How does a binder grip greasy side chains that lie among charged ones? That is the problem posed by this largely helical site on the protein with UniProt accession O67189, where leucines, valines and aromatic rings mix with lysines, arginine and glutamates. Burying hydrophobic surface is generally favorable, but stripping water from a charge is costly without a partner for it.

Target: METTIFQFQKTFFTKPPKERVFVLHGEEQYLIRTFLSKLKEKYGENYTVLWGDEISEEEFYTALSETSIFGGSKEKAVVIYNFGDFLKKLGRKKKEKERLIKVLRNVKSNYVFIVYDAKLQKQELSSEPLKSVASFGGIVVANRLSKERIKQLVLKKFKEKGINVENDALEYLLQLTGYNLMELKLEVEKLIDYASEKKILTLDEVKRVAFSVSENVNVFEFVDLLLLKDYEKALKVLDSLISFGIHPLQIMKILSSYALKLYTLKRLEEKGEDLNKAMESVGIKNNFLKMKFKSYLKANSKEDLKNLILSLQRIDAFSKLYFQDTVQLLRDFLTSRLEREVVKNTSHGG

Starting nanobody (VHH): QVQLQESGGGLVQPGGSLRLSCAASGFTFSSYDMSWVRQAPGEGREWVSSISDSGGYTYYADSVKGRFTIARDNVKNTLYLLMDSLKSDDTAVYYCAKEDHDWDFSGDFDYWGQGTQVTVSS

Predicted complex (target, then binder):
């Protein structure tokens, strides 16, 4: 089958289709991430991530067929990143591709989601193994939302809270974020909290609140320090954020957003994409933000970013499933990273 | 205020054709994905087809693929469904629906037309 991410999400979480294998691709990566977030919430510990550049052929096929006995459900949601890299490991031999297609066709107990970080071309979708997946599984596309539609969504969110936003303030916010839905959601939620009592947002207020560092302890300062691997200062800023009453979930949302964008940028660089164009494709159009992300890319390998994403997913899962303190989980994460850096930097002759 | 007005339904013999239209007003039509949804007597709603805001992408339920064609005219603010090779199973009230896209993307339709009846019988 072929469908949009909107229709797929609606049907999958109510009356799921008979197909078990799906390809997710598109220009609007936020929509894919939102679907996967709902998928993770539904499946909990039965949500499994595979990295095609790291997993062996046998481990990959085993993960597709394994079931879980936990949680009253025996099925898993298996999410595959970097499927193109897995295909490179198989080589160009037709028999290896035929085996892969046969395994994918015979998935019976689990759901499998092959996630692409860009929109696939028609030629790619017409090539094996994706051509076969289109016949026995599904192709799910997340198309780009128009700028006007994004603007109307943002206006709707303010209107739902009774907040009147001046036109120039709204346009500034849209341009500042580059119409990026993930960043817009975070900034709009912050602005709603700021304007919760006064019910009006002016241009000057949006300029002060959006990316404001000088007036308050800033979540972006924490994210910046963490991504530049200054874990000692990051720990101090984290403690300050909590003392100011910043919600831990806000911290997690921003850090996760940045980590995912950085990982995507590493993938695009490996494909030979121009960095400035790649940044614009993930919604980073502001020169200040471009400079920041260039620094984050220099400080973090692809492996660093993958491990960060996995650690954040574990922190989120433990806080929800075991009611553990999110702040303490973040603190433990940072302390562990600081201890590793001390070990690496210790020299002989000391 | 959002308004969606379907037309073009009727009685047709199996194998026949119909063209449904939906006139849209009260919102920026070209900014929204649009859908056709149908409801047969005594059944729940069934998604039929969707079209992207630009018209560049079209999607169909398996039950209608190859027989139905969705189209839009963003100048006239009109959505179309061309139905060919109609079957008795296509008998339903057909609704034009505007998609609502919250941050969580629940996939709900926030506005529906009045519907137009399509009856396929010999």
């Amino acid at each position: 089958m072929e469908t949009t991410i909107f229709q797929f999400q609606k049907t999958f979480f109510t009356k799921p289709p008979k197909e078990r294998v799906f390809v997710l691709h598109g220009e609007e990566q936020y929509l894919i991430r939102t679907f996967l977030s709902k998928l993770k919430e539904k499946y909990g510990e039965n949500y499994t991530v595979l990295w095609g550049d790291e997993i062996s052929e046998e481990e990959f096929y085993t993960a597709l067929s394994e079931t879980s006995i936990f949680g009253g459900s025996k099925e898993k949601a298996v999410v595959i990143y970097n499927f193109g890299d897995f295909l490179k490991k198989l080589g160009r031999k037709k028999k290896e591709k035929e085996r892969l297609i046969k395994v994918l066709r015979n998935v019976k107990s689990n759901y499998v989601f092959i996630v692409y970080d860009a929109k696939l071309q028609k030629q790619e979708l017409s090539s094996e193994p994706l051509k076969s997946v289109a016949s026995f599984g599904g192709i799910v596309v997340a198309n780009r939302l128009s700028k006007e539609r994004i603007k109307q969504l943002v206006l709707k969110k303010f209107k739902e809270k009774g907040i009147n936003v001046e036109n120039d303030a709204l346009e500034y916010l849209l341009q500042l974020t580059g119409y990026n839905l993930m960043e817009l959601k975070l900034e709009v939620e912050k602005l709603i909290d700021y304007a919760s009592e006064k019910k009006i947002l002016t241009l000057d207020e949006v300029k002060r609140v959006a990316f404001s560092v000088s007036e308050n302890v800033n979540v972006f300062e924490f994210v910046d320090l963490l991504l530049l691997k200054d874990y000692e200062k990051a720990l101090k800023v984290l403690d300050s954020l909590i003392s100011f009453g910043i919600h831990p979930l806000q911290i997690m949302k921003i850090l996760s957003s940045y980590a995912l964008k950085l990982y995507t940028l590493k993938r695009l660089e490996e494909k030979g994409e121009d960095l400035n164009k790649a940044m614009e494709s993930v919604g980073i159009k502001n020169n200040f933000l471009k400079m920041k992300f260039k620094s984050y890319l220099k400080a973090n390998s692809k492996e660093d970013l993958k491990n960060l994403i996995l650690s954040l997913q574990r922190i989120d899962a433990f806080s929800k499933l075991y009611f553990q303190d999110t702040v303490q989980l973040l603190r433990d994460f940072l302390t562990s990273r600081l201890e590793r850096e001390v070990v690496k930097n210790t020299s002989h002759g000391g | 205020q959002v308004q969606l007005q379907e037309s073009g339904g009727g009685l047709v013999q199996p194998g026949g054709s119909l063209r449904l239209s939906c006139a849209a007003s009260g919102f920026t039509f070209s900014s929204y994905d649009m859908s056709w949804v149908r409801q047969a007597p005594g059944e729940g709603r069934e998604w039929v087809s969707s079209i992207s805001d630009s018209g560049g992408y079209t999607y169909y339920a398996d039950s209608v693929k190859g027989r139905f064609t969705i189209a839009r005219d963003n100048v006239k603010n009109t959505l179309y469904l061309l139905m060919d090779s109609l079957k008795s199973d296509d008998t339903a009230v057909y609704y034009c629906a505007k998609e609502d896209h919250d941050w969580d993307f629940s996939g709900d339709f926030d506005y529906w037309g009045q519907g137009t009846q399509v009856t396929v019988s010999s």

All structures and binding effects here are computed estimates that await experimental confirmation. Numbering is sequential along each chain, not by an antibody scheme. Target residues are always marked as such; the rest are the binder's. The baseline is the best design so far.

Problem: Is the Y57H/H101Y/D108E mutant predicted to bind better or worse than the starting design?

Solution: Better; predicted binding improves. The starting design cannot be placed reliably, whereas the mutant can. In CDR3, Y101 lies against target F6, L145, R149 and L153, while E108 finds no lasting partner. In CDR2, H57 only grazes target K119 and N143. A larger ring plausibly suits that mostly hydrophobic patch, but no mutation is isolated. This mutant becomes the baseline.

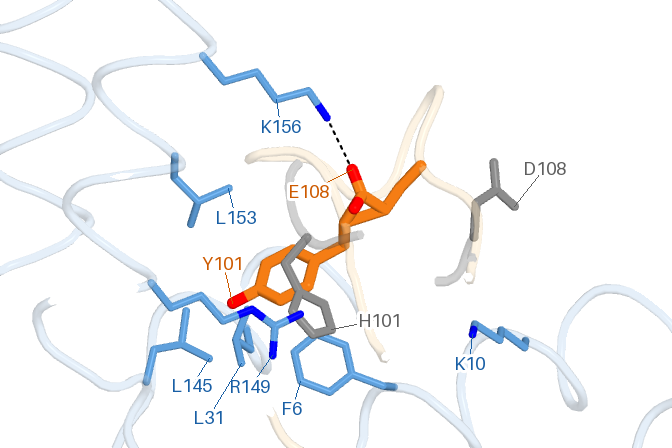
H101Y/D108E, with old side chains in gray, new ones in orange, and target residues including F6, L145, R149 and L153 in blue. In every panel, a dashed line is a polar contact in that particular model; only those that persist from model to model count as bonds in the text.

Problem: Does E108Y/Y111H show enhanced predicted affinity over the baseline?

Solution: No, computed affinity is diminished. Neither CDR3 position has a steady target contact beforehand, yet the mutant loses any dependable placement. The contacts do not explain why.

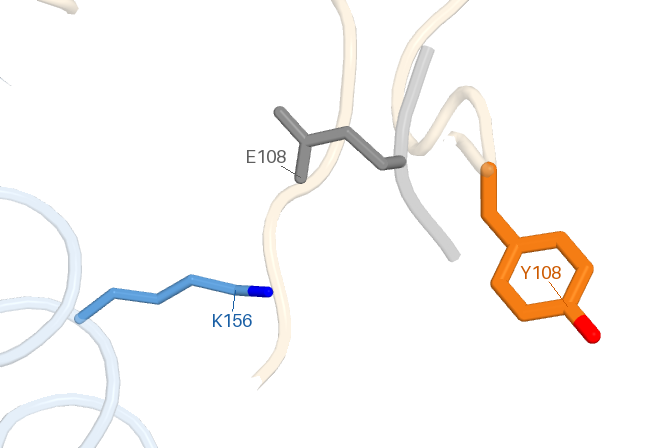
E108Y, shown with target K156.

Problem: Is E108W modelled as a poorer binder than the baseline?

Solution: Yes, probably poorer. Unlike the unengaged E108, W108 rests on target F6, Q9 and K10, but the binder shifts. D33 and E43 gain salt bridges to target R149 and K15, while S31, Y32 and W47 lose their packing on target E148, R149 and Q7. The bulky ring may cost more elsewhere than it earns locally.

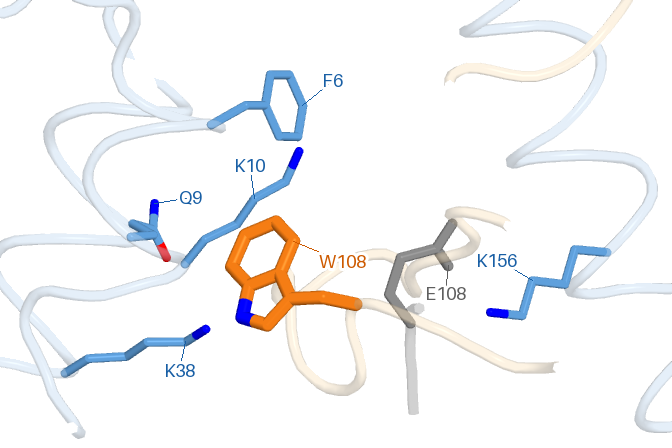
E108W with target F6, Q9 and K10.

Problem: Should we expect S106D/E108Y/Y111H to bind better or worse than the baseline?

Solution: Probably worse, by prediction. In CDR3, D106 turns a glancing contact with target K38 into a salt bridge, and Y108 gains packing and a hydrogen bond with target K156. H111 stays unengaged. The binder shifts again, and S31, W47 and Y59 lose packing on target E148, Q7 and E2, which may outweigh the gains.

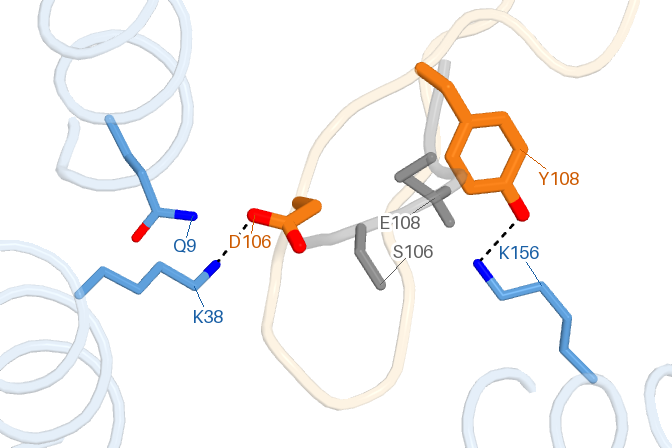
S106D/E108Y with target Q9, K38 and K156.

Problem: Does H57E/S106T enhance computed affinity over the baseline?

Solution: Yes, computed affinity is enhanced. Where H57 only brushes target K119, E57 forms a salt bridge. T106 gives up a faint contact with target K38, and neighboring F105 trades packing on that lysine for a backbone hydrogen bond to target Q9. Either charge pairing or the loop adjustment could be responsible. Both mutations join the baseline.

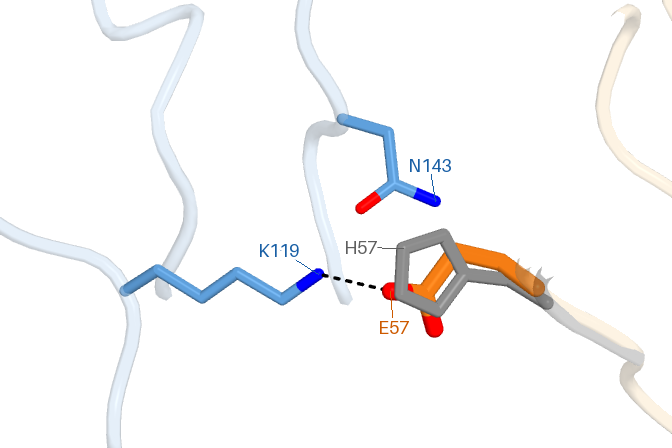
H57E with target K119 and N143.

Problem: Is E99Y/Y101I/D104E predicted to be a poorer binder than the baseline?

Solution: Yes, a poorer one. Within CDR3, Y99 keeps the hydrogen bonds to target Q7 and R149 but loses packing on target F6. I101 retains target F6 and exchanges target R149 for target L153. E104 still pairs with target K185, but the longer acid also approaches target E189. Charge repulsion and loss of the ring at 101 are both plausible costs.

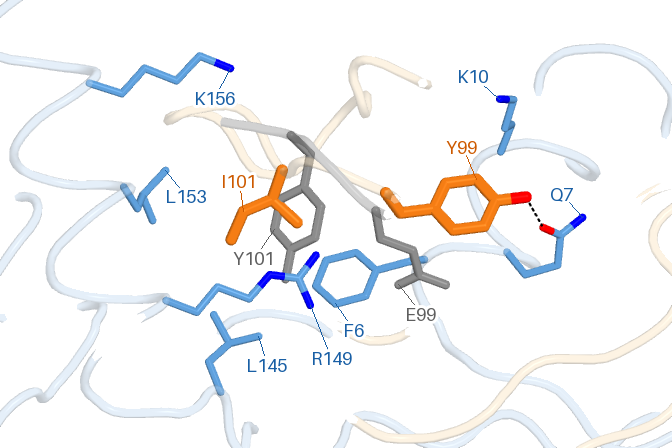
E99Y/Y101I with target F6, Q7, R149 and L153.

Problem: Suppose you are considering ordering S35H/E57H/Y101V/F109T. Is it expected to bind better or worse than the baseline?

Solution: Worse; modelled binding drops. H35 in CDR1 loses the serine's hydrogen bond to target Q7, H57 loses the salt bridge to target K119, and T109 in CDR3 loses the phenylalanine's packing on target Q7 and K10. V101 still reaches target F6 and R149. New salt bridges elsewhere apparently fail to compensate.

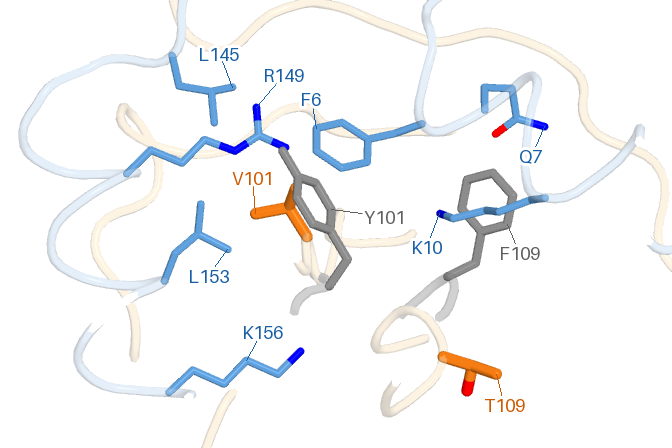
Y101V/F109T with target F6, Q7, K10 and R149.

Problem: Does E57Y/T106S/E108S show enhanced predicted affinity over the baseline?

Solution: No, it is diminished. Y57 gives up the salt bridge to target K119 to lie along target E2, T3, T4 and V141, hydrogen-bonding to that glutamate. S106 makes only faint contacts, and S108 no steady ones. Framework W47 loses packing on target T3 and Q7, and Y59 changes partners, so the new ring may be displacing useful neighbors.

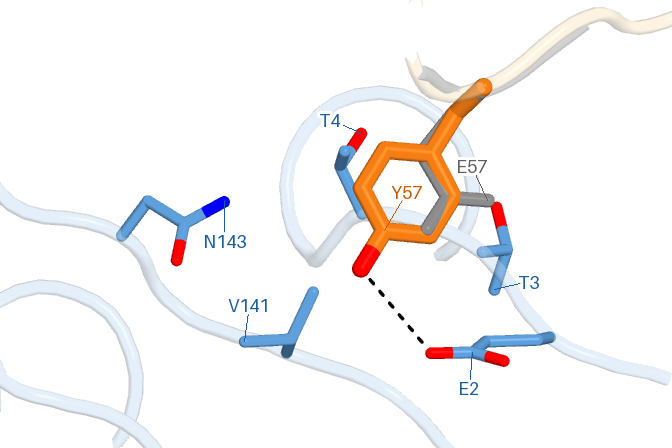
E57Y with target E2, T3, T4 and V141, the old binder overlaid on the new pose.

Problem: Is S50Y/E57S/T106S/E108Y/Y111H a poorer binder than the baseline in the predictions?

Solution: No, it is predicted to be a better binder. In CDR2, Y50 replaces a marginal serine contact with packing on target T4 and a hydrogen bond to target N143. S57 surrenders the salt bridge to target K119, while S106 gains a hydrogen bond to target K38. Y108 merely skims the target, and H111 stays unengaged.

Elsewhere, framework K65 pairs with target E2, W103 gains a backbone hydrogen bond to target K185, and F109 reaches target F6. Better filling around position 50 is a reasonable inference, but the credit cannot be divided. All five mutations enter the baseline, including the E108Y/Y111H pair that fares worse on an earlier background.

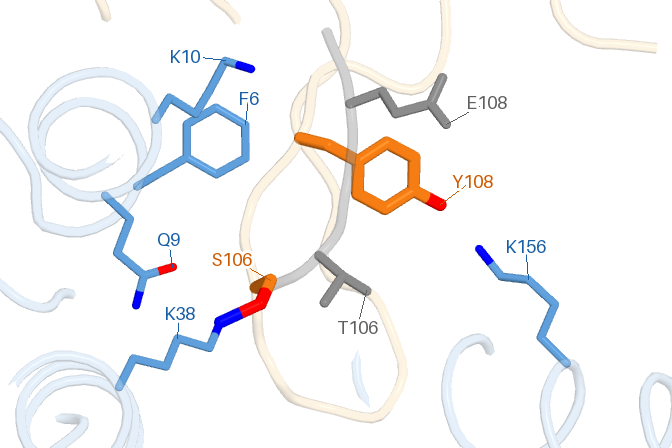
T106S/E108Y with target F6, K10, K38 and K156.

Problem: Is D33W/Y50S predicted to bind better or worse than the baseline?

Solution: Far worse; predicted binding drops sharply, and no reliable pose remains. The mutant removes both the CDR1 acid that pairs with target R149 and the tyrosine that meets target T4 and N143. Either loss, or the tryptophan's bulk, could be to blame.

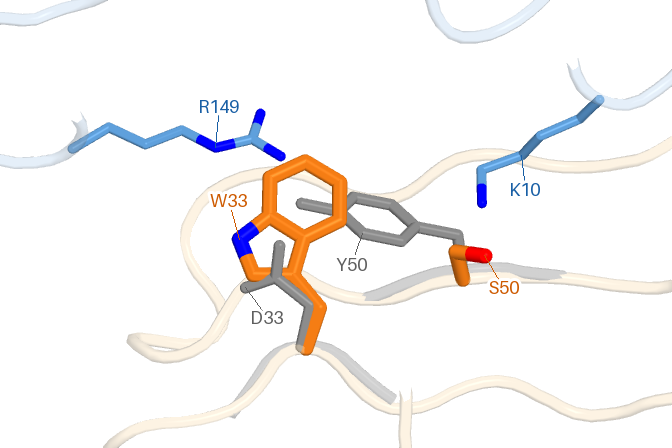
D33W/Y50S with target K10 and R149, the old binder overlaid on the new pose.

Problem: Does D33E/S57D/D104E enhance modelled affinity over the baseline?

Solution: No, modelled affinity is diminished. E33 and E104 preserve the salt bridges to target R149 and K185, and D57 adds one to target K119. However, Y50 loses its hydrogen bond to target N143, and E99 and Y101 lose packing on target F6 and L31. Extra charge pairing seems a poor substitute for close fit here.

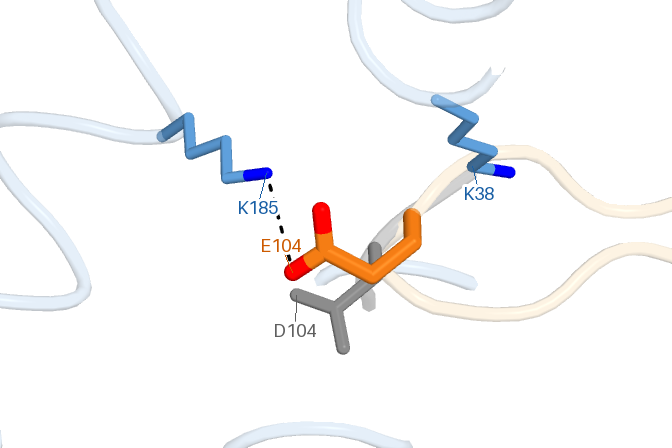
D104E with target K38 and K185.

Problem: Is Y108K expected to be a poorer binder than the baseline?

Solution: No, it is computed to be about equivalent. Y108 lightly touches target F6, K10 and K156, and K108 only brushes target F6, suggesting that neither side chain carries much load. Elsewhere, D104 switches its salt bridge from target K185 to target K38. The baseline keeps Y108.

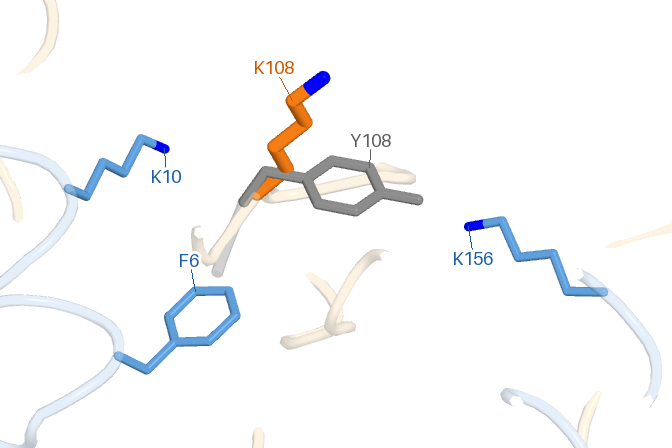
Y108K with target F6, K10 and K156.

Problem: Would D33E/Y101F/S106T be expected to bind better or worse than the baseline?

Solution: Neither; predicted binding is about the same. E33 still pairs with target R149, and T106 keeps the hydrogen bond to target K38. F101 retains target F6, L145 and R149, exchanges target L31 for target L153, and adds a backbone hydrogen bond to target K156. The tyrosine hydroxyl therefore looks dispensable. The baseline is unchanged.

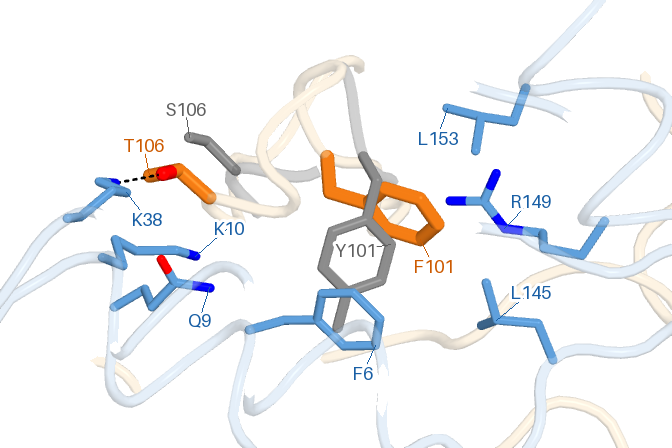
Y101F/S106T with target F6, K38, L145 and R149.

Problem: Does Y101F/D104E/S106T show enhanced computed affinity over the baseline?

Solution: No, it is diminished. F101 covers much the same patch as the tyrosine, T106 holds target K38, and E104 still pairs with target K185. However, W103 loses its backbone hydrogen bond to target K185, and F109 leaves target F6. Because Y101F/S106T is tolerated alongside D33E, suspicion falls on the longer acid at 104, though it is never tested alone.

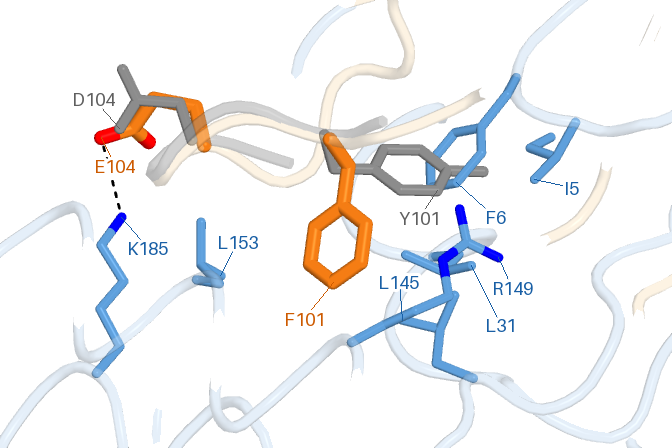
Y101F/D104E with target F6, L145, R149 and K185.

The best design overall carries S50Y/Y57S/H101Y/D108Y/Y111H relative to the start. It is predicted to bind far better, with moderate confidence in its modelled interface.

Final nanobody: QVQLQESGGGLVQPGGSLRLSCAASGFTFSSYDMSWVRQAPGEGREWVSYISDSGGSTYYADSVKGRFTIARDNVKNTLYLLMDSLKSDDTAVYYCAKEDYDWDFSGYFDHWGQGTQVTVSS

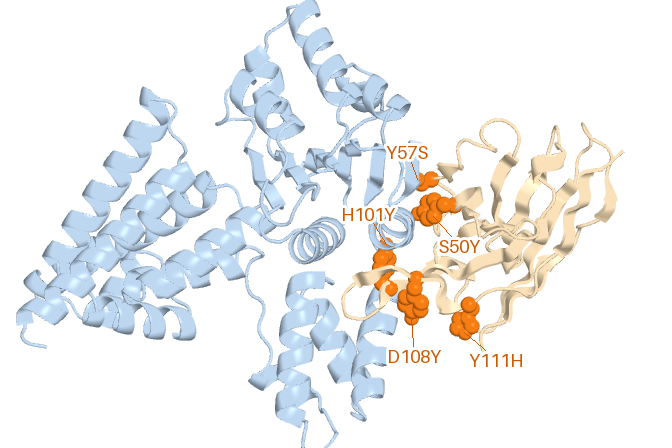
The final complex, with the target in pale blue, the binder in pale orange, and side chains that differ from the start as orange spheres.

What does this target want? The predictions favor an aromatic CDR3. Tyrosine or phenylalanine at 101 covers target F6, L145 and R149. W103 lies against target L153, V154 and V188, F105 against target Y30, L31 and L181, and F109 against target F6 and K10. In CDR2, Y50 and Y59 cover the target's N-terminal strand, with framework W47 on target Q7. Positions 47, 59, 103 and 105 are never mutated, so their case rests on modelled contacts alone.

Around these rings, the predictions favor well-fitted polar partners: an acid at 33 for target R149, aspartate at 104 for target K185, and a small hydroxyl side chain at 106 for target K38. Positions 57, 108 and 111 need little direct contact.

They argue most strongly against D33W/Y50S. They also disfavor every mutant carrying D104E or an aliphatic residue at 101, though these always come with other mutations, and probably disfavor tryptophan at 108. Be wary of any new salt bridge or ring that comes at the expense of existing packing.